# Changing a minibinder against UPF0102 protein A2W19_15135

The target is the bacterial UPF0102 protein A2W19_15135: MSNESSKELGESGEKCAAAFLNEKSFDILKRNFRYGRSGEIDIIAKRNNLIVFVEVKNRTSDRFGGALYSISSKKKRNLKLAAKAFLSFHPEYNRPDYTFRFDLISITDNTVEWIEDIVR

The starting design is a 90-residue minibinder: MSEEEIVDLLEKVLSSLASDPEKASKAAEELVEGNKNDLEKLKEIREILNEGVGDLVDSTPDDKIVDRMIKLHGKYRKLLDEAIEKAEKQ

The target site combines a strand and loop, running through R34, Y35, G36, R37 and S38, with a helical surface bearing R77, N78, L81, K84, A85, S88 and F89. It mixes positive charges with nonpolar side chains, and the binder meets it with helices 3 and 4. Both chains have an R77.

All structures and outcomes here are computed rather than measured. Each design makes one change to the parent sequence, meaning the best design so far.

## I70→H

Binder I70, in helix 4, rests against target Y35, K84 and A85, and its backbone hydrogen-bonds to S88. The I70→H variant is predicted to bind far less avidly than the parent sequence and is dropped. No reliable complex emerges, perhaps because a polar ring fits poorly in the space isoleucine fills.

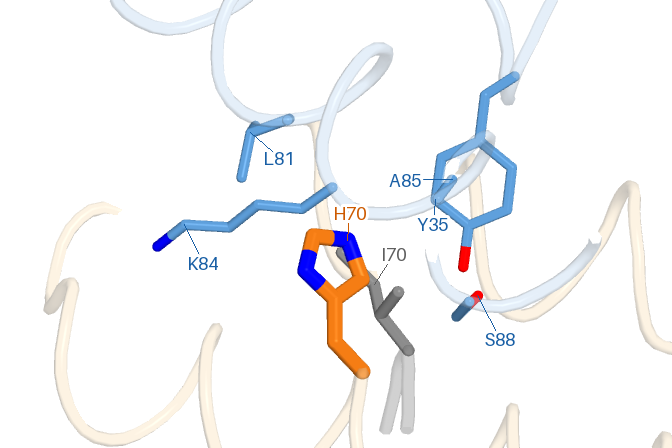
I70→H, with the old side chain in gray, the new one in orange and target Y35, L81, K84, A85 and S88 in blue. These views use one predicted model apiece and draw its polar contacts as dashes; only those that persist from model to model count as bonds in the text.

## G52→E

Binder G52, in helix 3, has no lasting contact with the target. With G52→E, predicted binding is greatly enhanced, and this becomes the parent sequence.

The glutamate forms a salt bridge with target R37. Binder N50 gains hydrogen bonds to the target backbone at R34 and G36, as does binder D55 at R37. Meanwhile, binder D58 releases the backbone of target R37 and S38, and binder D63 loses its salt bridge to target R77. The new charge pair plausibly settles helix 3 against the loop, and glutamate also favors a helix more than glycine does.

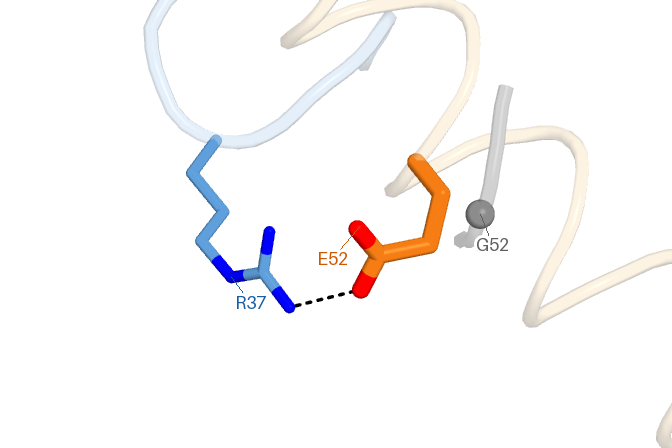
G52→E beside target R37.

## I65→L

Binder I65, in helix 4, makes no consistent target contact. Variant I65→L is predicted to be affinity-enhancing and is carried forward. Leucine does not engage the target either, although binder E51 now lies against target R37. The contacts do not clearly explain the gain, which may come from within the binder's fold.

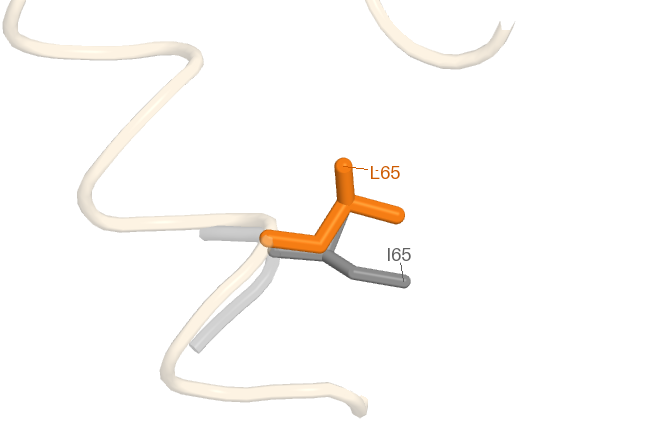
I65→L, with no target residue near enough to draw.

## V66→A

Binder V66, in helix 4, grazes target R77 and L81. Compared with the parent sequence, the V66→A design shows little change in computed affinity and is not kept. Alanine retains those light contacts, while binder D63 replaces D58 in pairing with target R77. Valine's extra bulk seems dispensable.

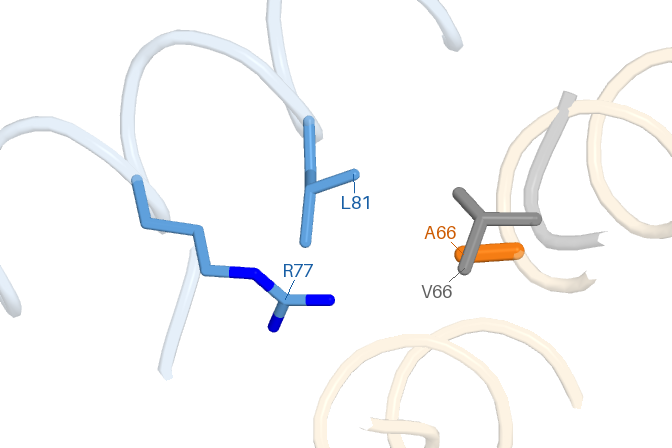
V66→A with target R77 and L81.

## D55→Q

Binder D55, in helix 3, lies against target R37, pairing with its charge and hydrogen-bonding to its backbone. The D55→Q variant is expected to bind much less avidly, so the parent sequence stands. Glutamine only brushes target G36 and R37, binder N50 loses its hydrogen bonds, and binder E51 loses its packing. Aspartate's charge and short reach probably support this whole network.

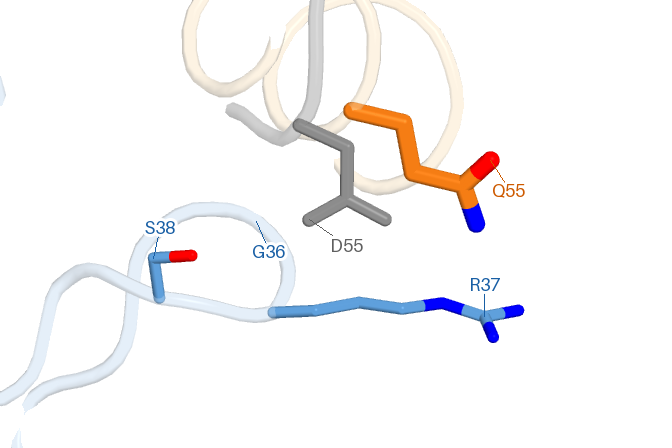
D55→Q with target G36, R37 and S38.

## R77→Q

The binder's R77, in helix 4, leans on target F89. In the presence of R77→Q, modelled binding is sharply diminished, and the change is discarded. The binder cannot be placed with confidence. Arginine's long chain and flat guanidinium group may cover the aromatic ring in a way glutamine cannot.

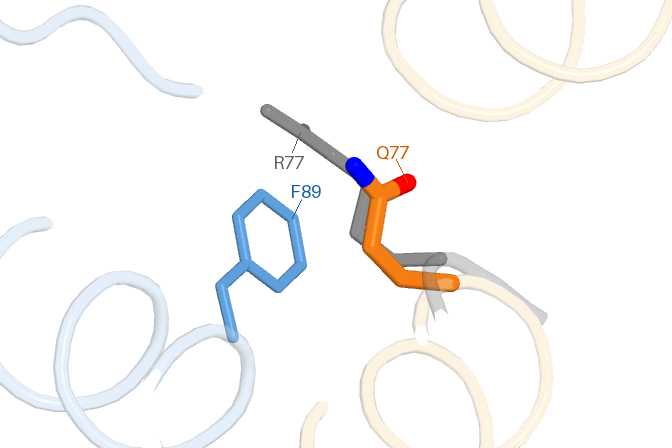
Binder R77→Q beside target F89.

## N50→Y

Binder N50, in helix 3, touches target Y35 and hydrogen-bonds to the backbone of R34 and G36. Variant N50→Y is computed to be strongly affinity-lowering and is set aside.

Tyrosine keeps the bond to target R34 and reaches F89, but gives up Y35 and G36. Binder D58 gains contacts along the target loop, while binder E51 and E52 lose their salt bridges to R37. The large ring probably shifts how helix 3 sits.

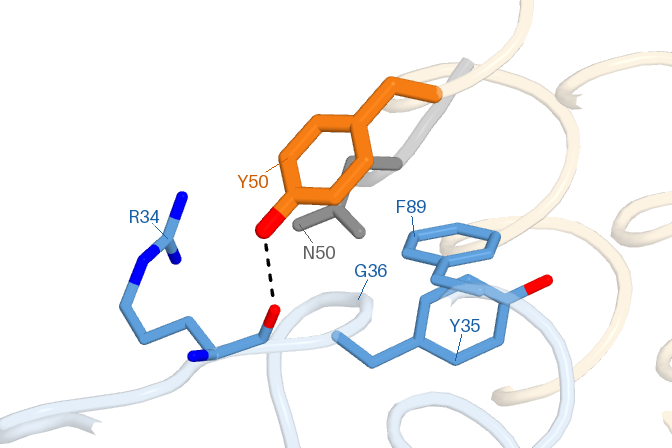
N50→Y with target R34, Y35, G36 and F89.

## V53→I

Binder V53, in helix 3, only skims target Y35. Relative to the parent sequence, the V53→I design shows essentially unchanged predicted affinity, and valine stays. Isoleucine touches Y35 just as lightly, so its extra carbon seems to add nothing.

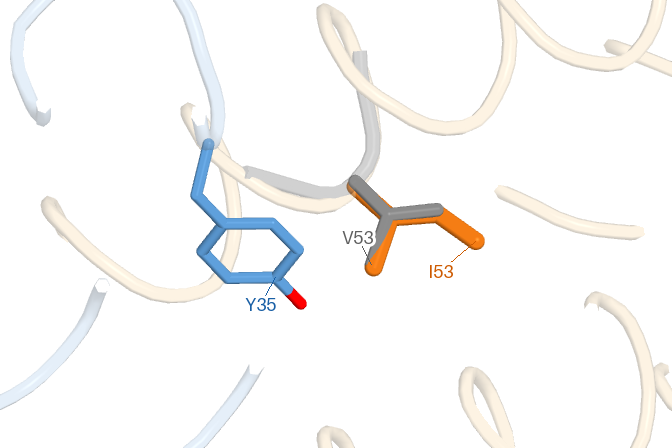
V53→I beside target Y35.

## I70→L

Binder I70 nestles among target Y35, K84 and A85, with its backbone bonded to S88. The I70→L variant is predicted to bind far less avidly than the parent sequence and is dropped.

Leucine keeps the packing partners, but the backbones of binder residues 70 and 74 no longer bond to target S88. Binder E51 also loses its packing against target R37, while binder D58 gains a hydrogen bond to target S38. Since leucine is similarly nonpolar, isoleucine's particular branching appears to matter.

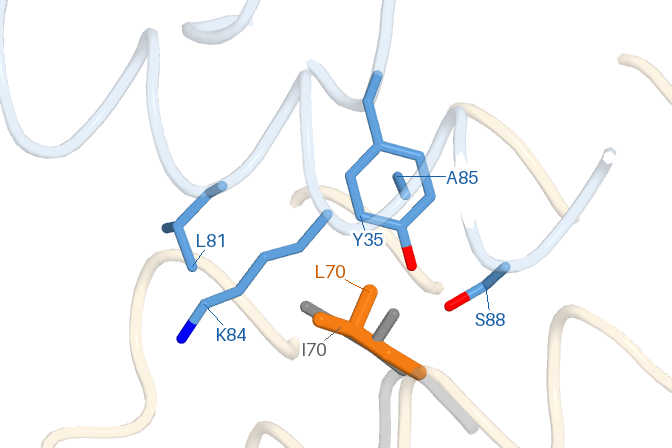
I70→L with target Y35, L81, K84, A85 and S88.

## V53→F

Binder V53 has only a glancing contact with target Y35. With V53→F, computed binding is greatly diminished, and the parent sequence stands.

Phenylalanine touches Y35 no more firmly. Binder N50 loses its hydrogen bonds and E51 its packing, although binder D58 and D63 regain links to target R37 and R77, respectively. A position that accepts isoleucine may lack room for a ring.

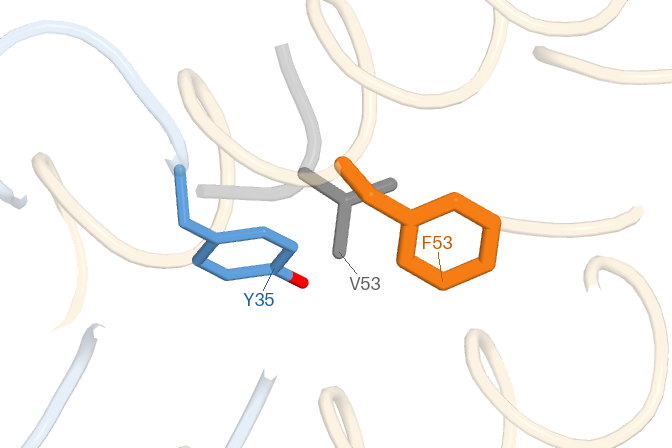
V53→F beside target Y35.

## G54→S

Binder G54, in helix 3, lightly touches target Y35 and G36. Variant G54→S is predicted to be severely affinity-lowering and is not kept. It yields no dependable bound arrangement. The helix may pass too close to the target to admit even a small side chain.

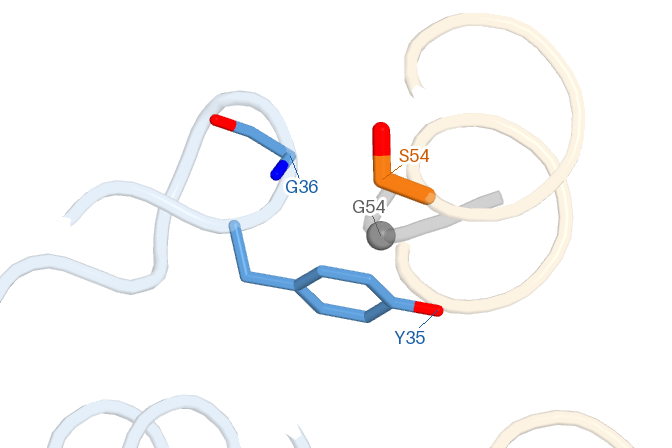
G54→S with target Y35 and G36.

## G54→D

The same binder glycine, beside target Y35 and G36, now becomes aspartate. Compared with the parent sequence, this design shows a large loss of modelled affinity and is discarded. Its placement is again uncertain. Crowding would account for both serine and aspartate, despite the positive charge nearby.

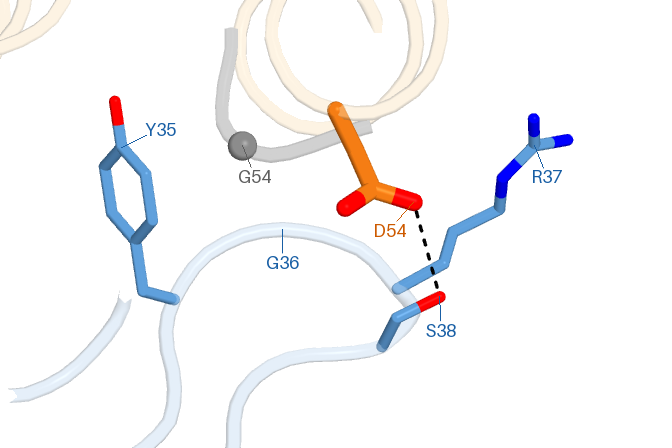
G54→D with target Y35, G36, R37 and S38.

## H73→F

Binder H73, in helix 4, hydrogen-bonds to target Y35 and packs against Y35 and F89. The H73→F variant is expected to bind much less avidly, so histidine stays. No trustworthy complex is available to inspect, but phenylalanine keeps a ring while lacking histidine's nitrogens, suggesting that the hydrogen bond matters.

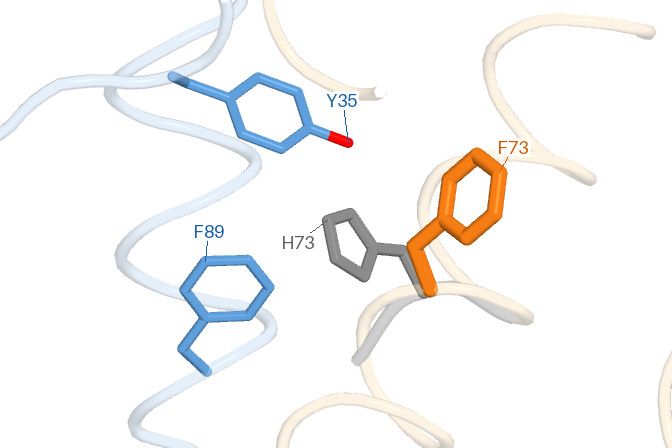
H73→F overlaid on the parent's pose, with target Y35 and F89.

## R77→I

Binder R77, which rests on target F89, now becomes isoleucine. With R77→I, predicted binding is greatly diminished, and the change is dropped. Isoleucine still meets F89, so the contacts leave the loss unexplained. Taken with glutamine, it suggests a need for arginine's length or charge.

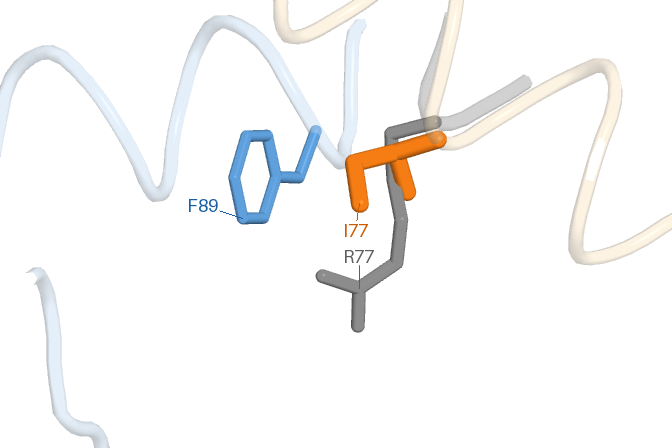
Binder R77→I beside target F89.

## V66→S

Binder V66 lies just within reach of target R77 and L81. Variant V66→S is computed to be affinity-preserving and is not adopted. Serine keeps the faint contacts, binder D67 gains packing against target K84, and binder E51 loses its packing against target R37. As with alanine, little seems to depend on this side chain.

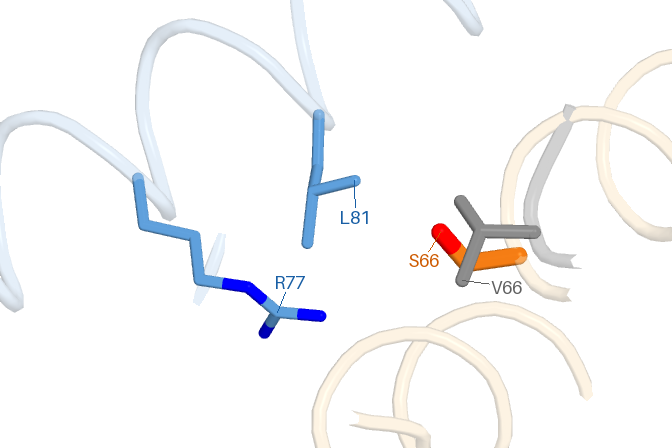
V66→S with target R77 and L81.

## D58→A

Binder D58, in helix 3, holds target R77 through a salt bridge and a hydrogen bond from its own backbone. Compared with the parent sequence, the D58→A design shows a gain in predicted affinity and is carried forward.

Alanine keeps the backbone bond, and binder D63 takes over the salt bridge. That exchange also occurs with V66→A without benefit, so it is unlikely to be the whole reason. Removing aspartate may ease repulsion among the binder's acidic residues or steady the helix.

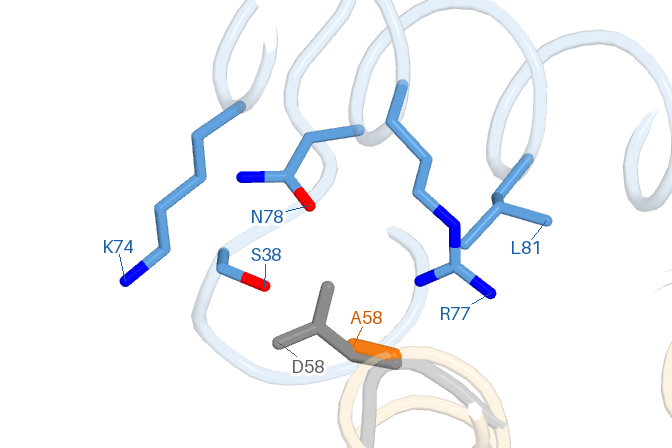
D58→A with target S38, K74, R77, N78 and L81.

## I70→W

In the current parent sequence, binder I70 contacts target K84 and A85 and bonds through its backbone to S88. The I70→W variant is predicted to bind far less avidly and is discarded. No convincing bound structure results. Tryptophan is probably too bulky, consistent with the strict shape preference that histidine and leucine suggest.

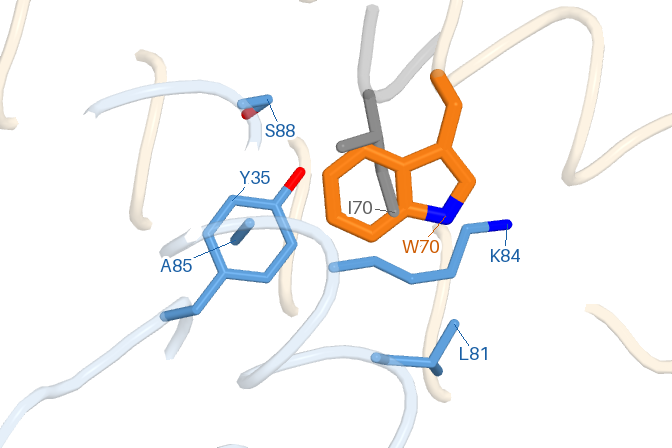
I70→W with target Y35, L81, K84, A85 and S88.

## E51→R

Binder E51, in helix 3, lies along target R37 and forms a salt bridge with it. In the presence of E51→R, modelled binding appears unaffected, and glutamate stays. Arginine keeps the packing despite bringing like charges together. Binder E52 and D55 may already supply enough negative charge.

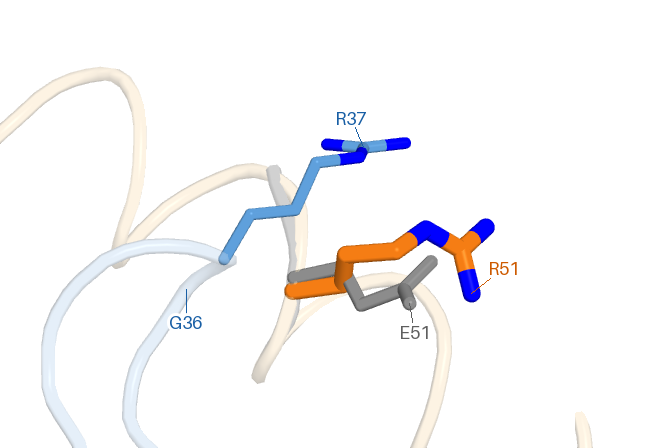
E51→R with target G36 and R37.

## A58→Q

Binder A58 hydrogen-bonds through its backbone to target R77. Variant A58→Q is predicted to be affinity-preserving, so alanine remains. Glutamine retains that bond, adds another to the backbone of target Y35, and touches S38 and N78. The added contacts bring no clear benefit, suggesting that what helps here is the absence of aspartate.

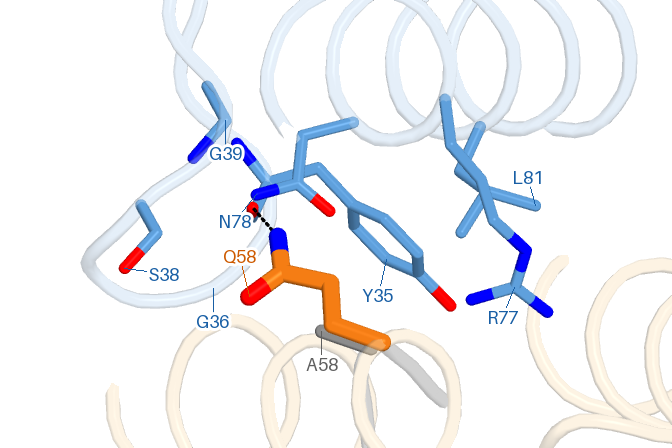
A58→Q with target Y35, G36, S38, G39, R77, N78 and L81.

## The final design: G52→E/I65→L/D58→A

The best design carries G52→E/I65→L/D58→A. Its interface is modelled with confidence, and it is predicted to bind far better than the starting design.

Its sequence is: MSEEEIVDLLEKVLSSLASDPEKASKAAEELVEGNKNDLEKLKEIREILNEEVGDLVASTPDDKLVDRMIKLHGKYRKLLDEAIEKAEKQ

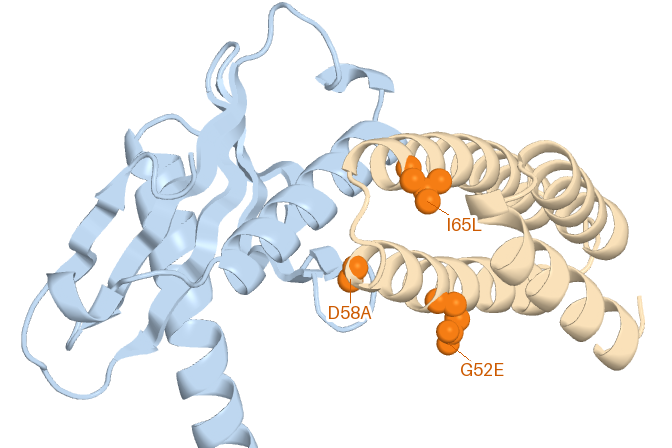
The final complex, with the target in pale blue, the binder in pale orange and the side chains of G52→E/I65→L/D58→A as orange spheres.

## What this target wants from a binder

Along the target's strand and loop, the predictions favor acidic binder residues E52 and D55 around target R37, a compact N50 bonding to the backbone, and glycine at binder position 54.

Across target Y35 and the helical surface, they favor isoleucine's shape at binder position 70, a hydrogen-bonding histidine at 73 and arginine at 77. Binder V57 adds nonpolar packing, T60 a backbone bond, and D63 and D67 salt bridges to target R77 and K84, though these binder positions are untested. Leucine is preferred at binder position 65, and neutral alanine or glutamine at 58.

Binder positions 51 and 66 appear tolerant. The predictions argue against rings at 50 or 53, a side chain at 54, loss of the acid at 55, and even seemingly conservative replacements at 70 or 73.